# Designing a minibinder against a bacterial NAD(P)H-dependent oxidoreductase

Target oxidoreductase: MNKKDELIKAYNFRFACKEFDKEKKISDDDFNFILETGRLSPSSFGWEPWKFVVVQNMDLREKLKEFSWGAQKQLPTASHFVLLMVRKSSGTKAGSDYLKYMAKDVEKLPQEVIDGKMKFYKKFQESDFDLTDDRKLFDWAGKQVYIPLANMMTAAAFIGIDSCPMEGFDREKIEEILSKEGIIDTNEFGLAVMVAFGYRSPNAEIFPKTRQPIDKVVEWIK

Starting binder: MTKIQFLIREMVSYFLDRDNPEEDVEKIEEYIEKHGIKEFMKVFNDDKKMEELAKKLGVEYNLS

All structures and outcomes here are computed predictions, untested by experiment.

## Phenylalanine 15 to methionine, lysine 38 to arginine, lysine 42 to leucine

With these mutations in place, the binder is predicted to underperform its parent, the starting sequence. Its Phe15 lies against target Lys119, Phe120 and Lys123, whereas methionine reaches only Lys123, and binder Phe44 also loses its packing against Lys119. These losses may outweigh the gains at target Glu112, a salt bridge from Arg38 and packing from Leu42. The mutant is discarded.

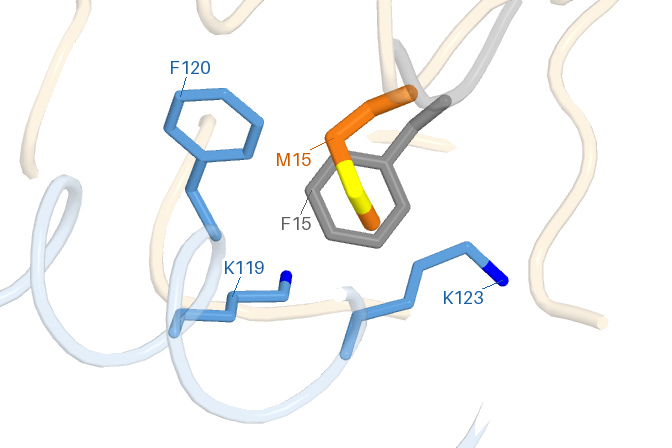
Phenylalanine 15 (gray) to methionine (orange), with target Lys119, Phe120 and Lys123 (blue). Throughout, dashed lines are the polar contacts of just the one model drawn; the text follows the consensus of the predictions, so the two can differ.

## Glutamate 51 to lysine, leucine 63 to proline

Predicted binding, given this pair, stays about level. Binder position 51 has no lasting target contact, and position 63 only grazes the surface. The backbone of binder Asn62 gains a hydrogen bond to target Lys123 without evident net benefit, so the parent sequence stands.

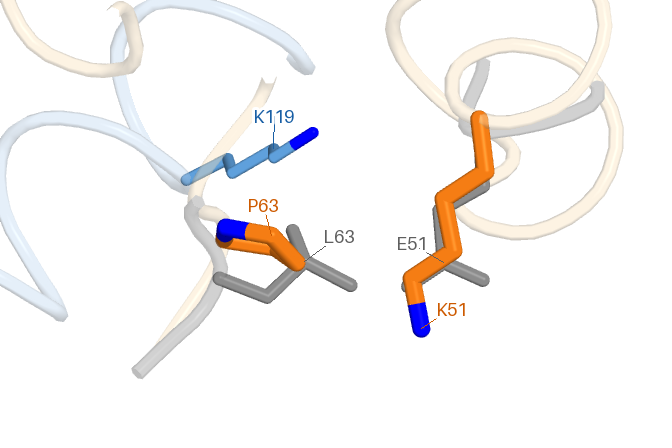
Leucine 63 to proline and glutamate 51 to lysine, with target Lys119.

## Isoleucine 4 to valine, asparagine 45 to leucine, leucine 63 to phenylalanine

These mutations push predicted binding downward and are dropped. Val4 still meets target Pro110, but Leu45 lacks the amide that hydrogen-bonds to the target backbone at Glu112 and Gly116, a likely cost. Phe63 finds no stable partner, and binder Met41 and Tyr61 lose their respective contacts with target Val113 and Lys119.

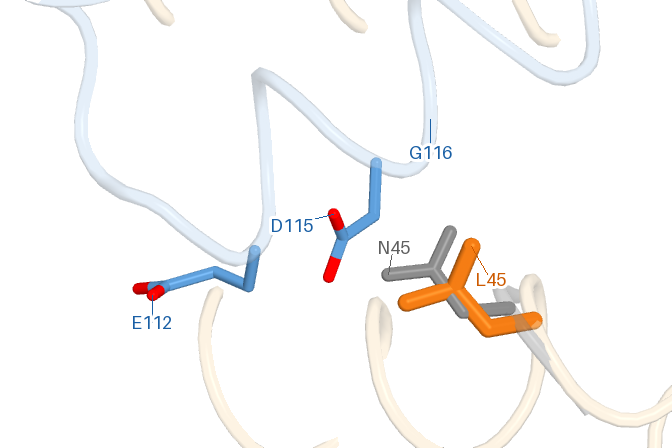
Asparagine 45 to leucine, with target Glu112, Asp115 and Gly116.

## Isoleucine 37 to leucine, methionine 41 to asparagine

With both in place, the binder is expected to fall far short of the parent sequence, which is retained. No reliable bound arrangement emerges. In the parent, Ile37 skims target Val113 while Met41 rests against Glu112 and Val113. A shorter, polar asparagine probably covers this patch poorly.

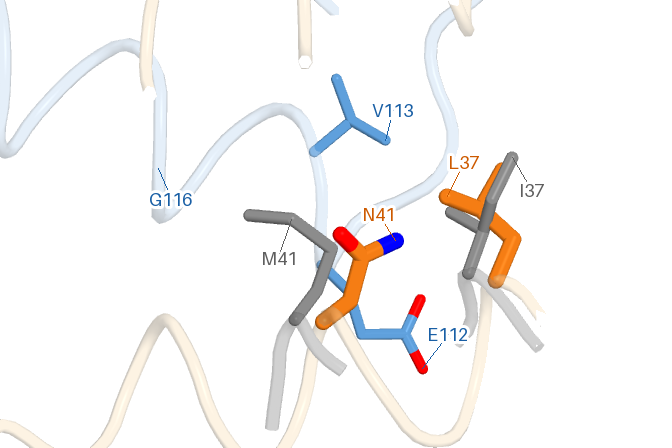
Methionine 41 to asparagine and isoleucine 37 to leucine, with target Glu112, Val113 and Gly116.

## Methionine 41 to serine, phenylalanine 44 to aspartate

Predicted binding drops sharply, and the mutant, which cannot be placed with confidence, is discarded. The parent's Phe44 covers target Gly116 and Lys119. Glycine leaves room on a helix for a broad ring, so small polar residues here and at binder position 41 plausibly remove central hydrophobic packing.

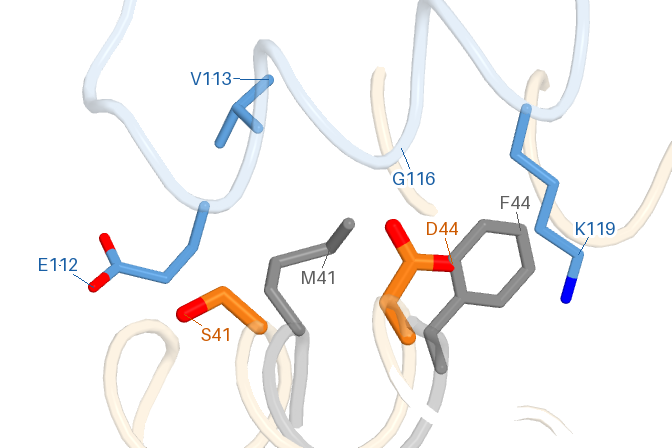
Phenylalanine 44 to aspartate and methionine 41 to serine, overlaid on the parent's pose, with target Glu112, Val113, Gly116 and Lys119.

## Methionine 11 to isoleucine, valine 43 to isoleucine

This pair pushes predicted binding upward, and the mutant becomes the parent sequence. Ile11 meets the same target residues as methionine: Gly116, Lys117 and Phe120. Binder position 43 stays off the interface, while binder Ile8 now rests against target Val113. The less flexible isoleucine at 11 may seat the first helix better, although neither mutation is tested alone.

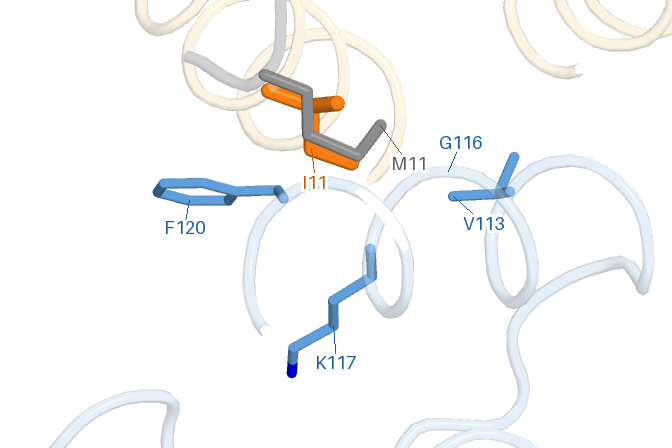
Methionine 11 to isoleucine, with target Val113, Gly116, Lys117 and Phe120.

## Isoleucine 4 to lysine, phenylalanine 15 to isoleucine, phenylalanine 44 to tyrosine

With these in place, the binder is predicted to underperform the parent sequence greatly and is set aside. Its position on the target is uncertain. Possible causes include a charge beside target Pro110, a missing ring against target Phe120, and a hydroxyl that is costly to bury near target Gly116.

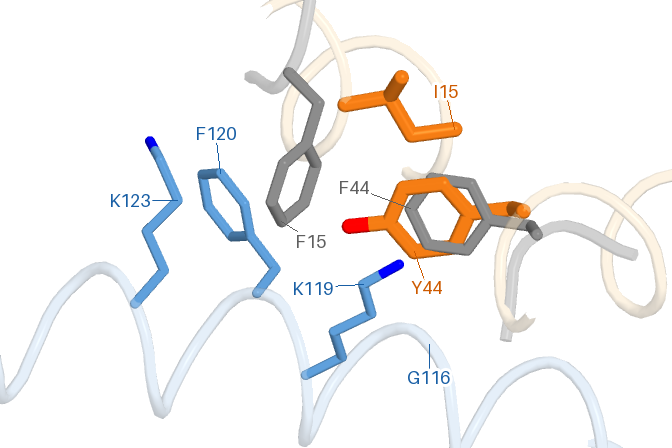
Phenylalanine 44 to tyrosine and phenylalanine 15 to isoleucine, with target Gly116, Lys119, Phe120 and Lys123.

## Aspartate 17 to glycine, leucine 63 to proline

Predicted binding rises, and both mutations enter the parent sequence. Binder Asn62 again gains a backbone hydrogen bond to target Lys123, but that brought no net gain in the earlier Pro63 mutant. Gly17 makes no lasting target contact. It may relax its loop, though the contacts do not explain the difference.

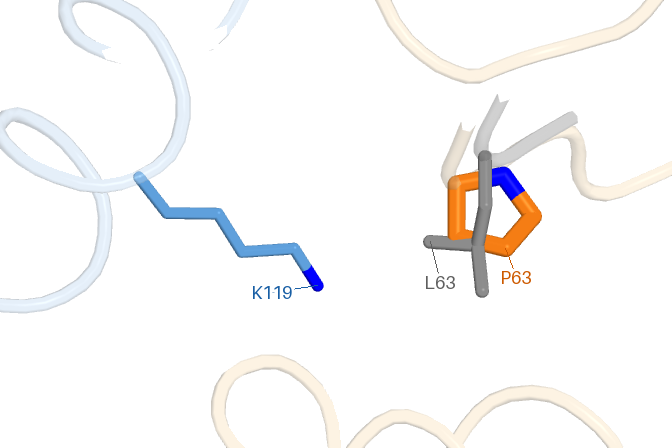
Leucine 63 to proline, with target Lys119.

## Proline 21 to leucine, aspartate 24 to serine, serine 64 to asparagine

Together these push predicted binding upward, and all are carried forward. Positions 21 and 24, in the binder's second helix, remain off the interface, and Asn64 keeps serine's backbone hydrogen bond to target Lys123. The contacts leave this gain unexplained.

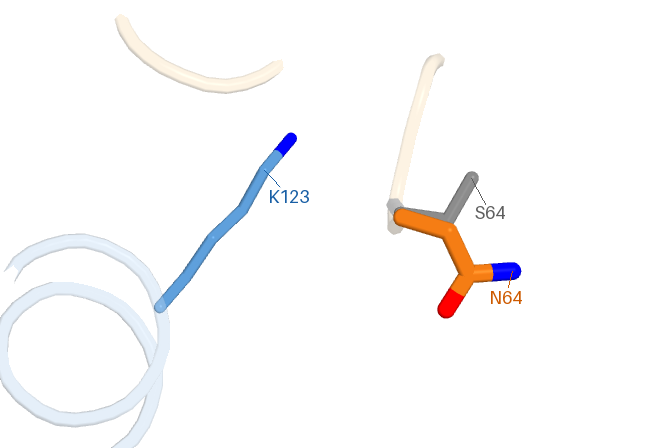
Serine 64 to asparagine, with target Lys123.

## Lysine 42 to asparagine, phenylalanine 44 to isoleucine, proline 63 to tyrosine

So mutated, the binder is expected to trail the parent sequence by far, and it is dropped. No dependable complex is obtained. Binder positions 42 and 63 only brush the target in the parent, so suspicion falls on Ile44, whose branched side chain may not cover target Gly116 as a flat ring does.

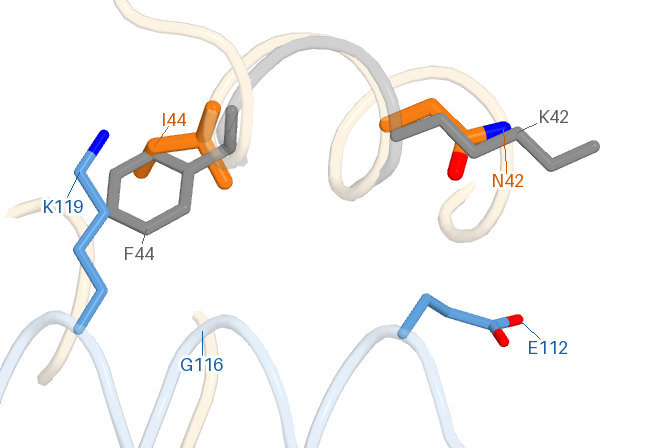
Phenylalanine 44 to isoleucine and lysine 42 to asparagine, with target Glu112, Gly116 and Lys119.

## Leucine 7 to isoleucine, isoleucine 8 to tryptophan, tyrosine 61 to tryptophan

Modelled binding drops steeply, and the parent sequence stays. Ile7 preserves contact with target Leu109, but Trp8 loses target Val113, perhaps because it is too bulky. Trp61 also gives up tyrosine's hydrogen bond to target Lys119.

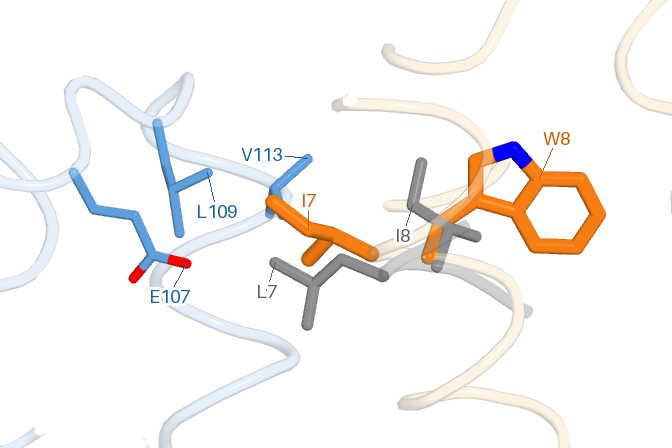
Leucine 7 to isoleucine and isoleucine 8 to tryptophan, with target Glu107, Leu109 and Val113.

## Tyrosine 14 to phenylalanine, tyrosine 61 to leucine

These mutations push predicted binding far downward and are not kept. Phe14 still lies against target Phe120, Lys123 and Asp128, but without a hydroxyl it cannot hydrogen-bond to Asp128 or the target's Phe124 backbone. Binder positions 61 and 62 also lose their bonds to target Lys119 and Lys123. Packing alone seems insufficient here.

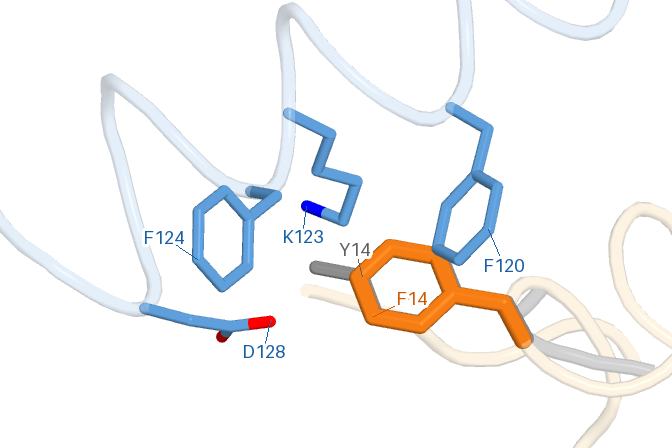
Tyrosine 14 to phenylalanine, with target Phe120, Lys123, Phe124 and Asp128.

## Isoleucine 8 to alanine, phenylalanine 15 to arginine

With this pair in place, the binder is predicted to fare far worse than the parent sequence and is discarded. It has no reliable placement. Alanine is probably too short to reach target Val113, while arginine would bring positive charge close to target Lys119 and Lys123.

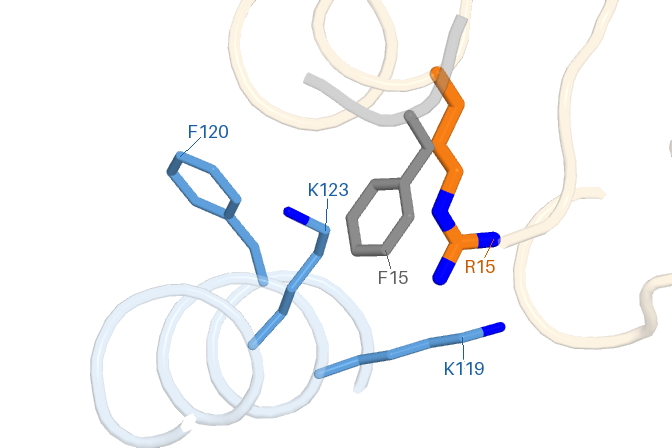
Phenylalanine 15 to arginine, with target Lys119, Phe120 and Lys123.

## Leucine 7 to glutamate, phenylalanine 44 to leucine, asparagine 64 to lysine

Computed binding falls sharply, leaving the parent sequence unchanged. Glu7 still touches target Leu109 but sits near target Glu107, which likely repels it. Leu44 and Lys64 retain their backbone hydrogen bonds, yet Leu44 loses the ring's packing against target Gly116 and Lys119.

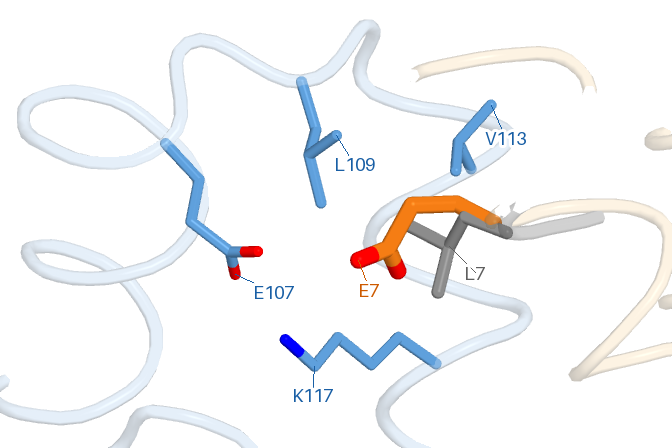
Leucine 7 to glutamate, with target Glu107, Leu109, Val113 and Lys117.

## Isoleucine 8 to methionine, methionine 41 to tyrosine

This pair drives predicted binding steeply downward and is dropped. Met8 loses contact with target Val113, while Tyr41 keeps target Glu112 and Val113 and adds Gly116. The ring may crowd the interface, or the loss at position 8 may dominate.

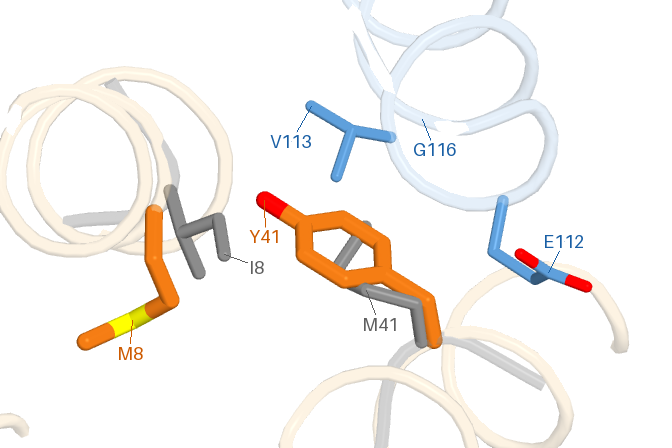
Methionine 41 to tyrosine and isoleucine 8 to methionine, with target Glu112, Val113 and Gly116.

## Lysine 38 to histidine, asparagine 45 to aspartate

With both in place, the binder is predicted to lag far behind the parent sequence, which stands. His38 trades packing for a hydrogen bond to target Glu112, and binder Leu7 replaces Met41 against target Val113. The likelier cost is Asp45, which loses asparagine's bonds to the target backbone and puts negative charge beside target Asp115.

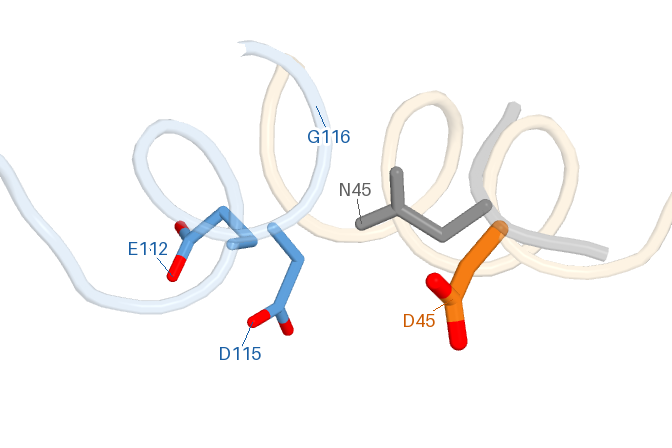
Asparagine 45 to aspartate, with target Glu112, Asp115 and Gly116.

## Leucine 7 to phenylalanine, asparagine 45 to aspartate

Predicted binding drops greatly, no trustworthy complex emerges, and the mutant is discarded. Asp45 presumably carries the same penalty, and Phe7 may fit poorly against target Leu109.

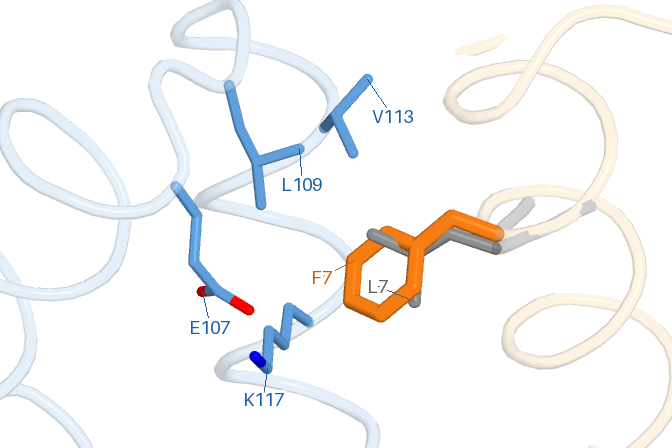
Leucine 7 to phenylalanine, with target Glu107, Leu109, Val113 and Lys117.

## What the target wants from a binder

The best design overall is: MTKIQFLIREIVSYFLGRDNLEESVEKIEEYIEKHGIKEFMKIFNDDKKMEELAKKLGVEYNPN

It carries Ile11, Gly17, Leu21, Ser24, Ile43, Pro63 and Asn64. It is predicted to bind far better than the starting sequence, with moderate confidence in the modelled interface.

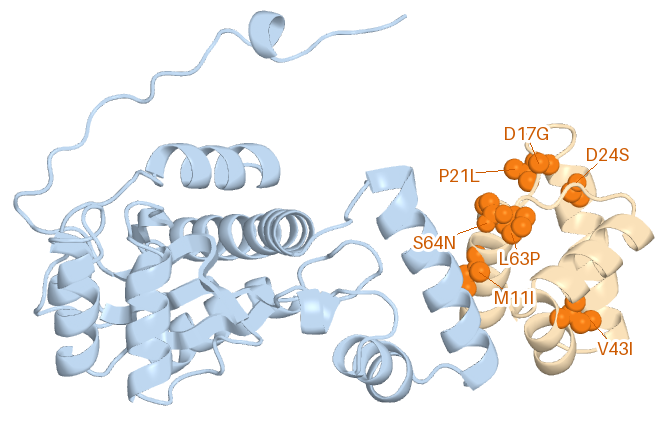
The final complex, with the target pale blue, the binder pale orange and mutated side chains as orange spheres.

The predictions favor a hydrophobic binder face along target residues 109 to 120: aliphatic side chains at binder positions 4, 7, 8 and 11, methionine at 41, and phenylalanine at 15 and 44.

Around that face, they favor specific polar partners. Binder Tyr14 bonds to target Asp128 and the Phe124 backbone, and binder Asn45 to the target backbone at Glu112 and Gly116. Binder Asp47 and Tyr61 engage target Lys119, while the backbone of the binder's tail holds target Lys123.

They disfavor acidic residues near target Glu107 or Asp115, positive charge at binder position 15, loss of the binder's interface rings or tyrosine hydroxyls, and aromatic bulk at its positions 7, 8 and 41. Because the mutations come in groups, each single-position preference remains an inference.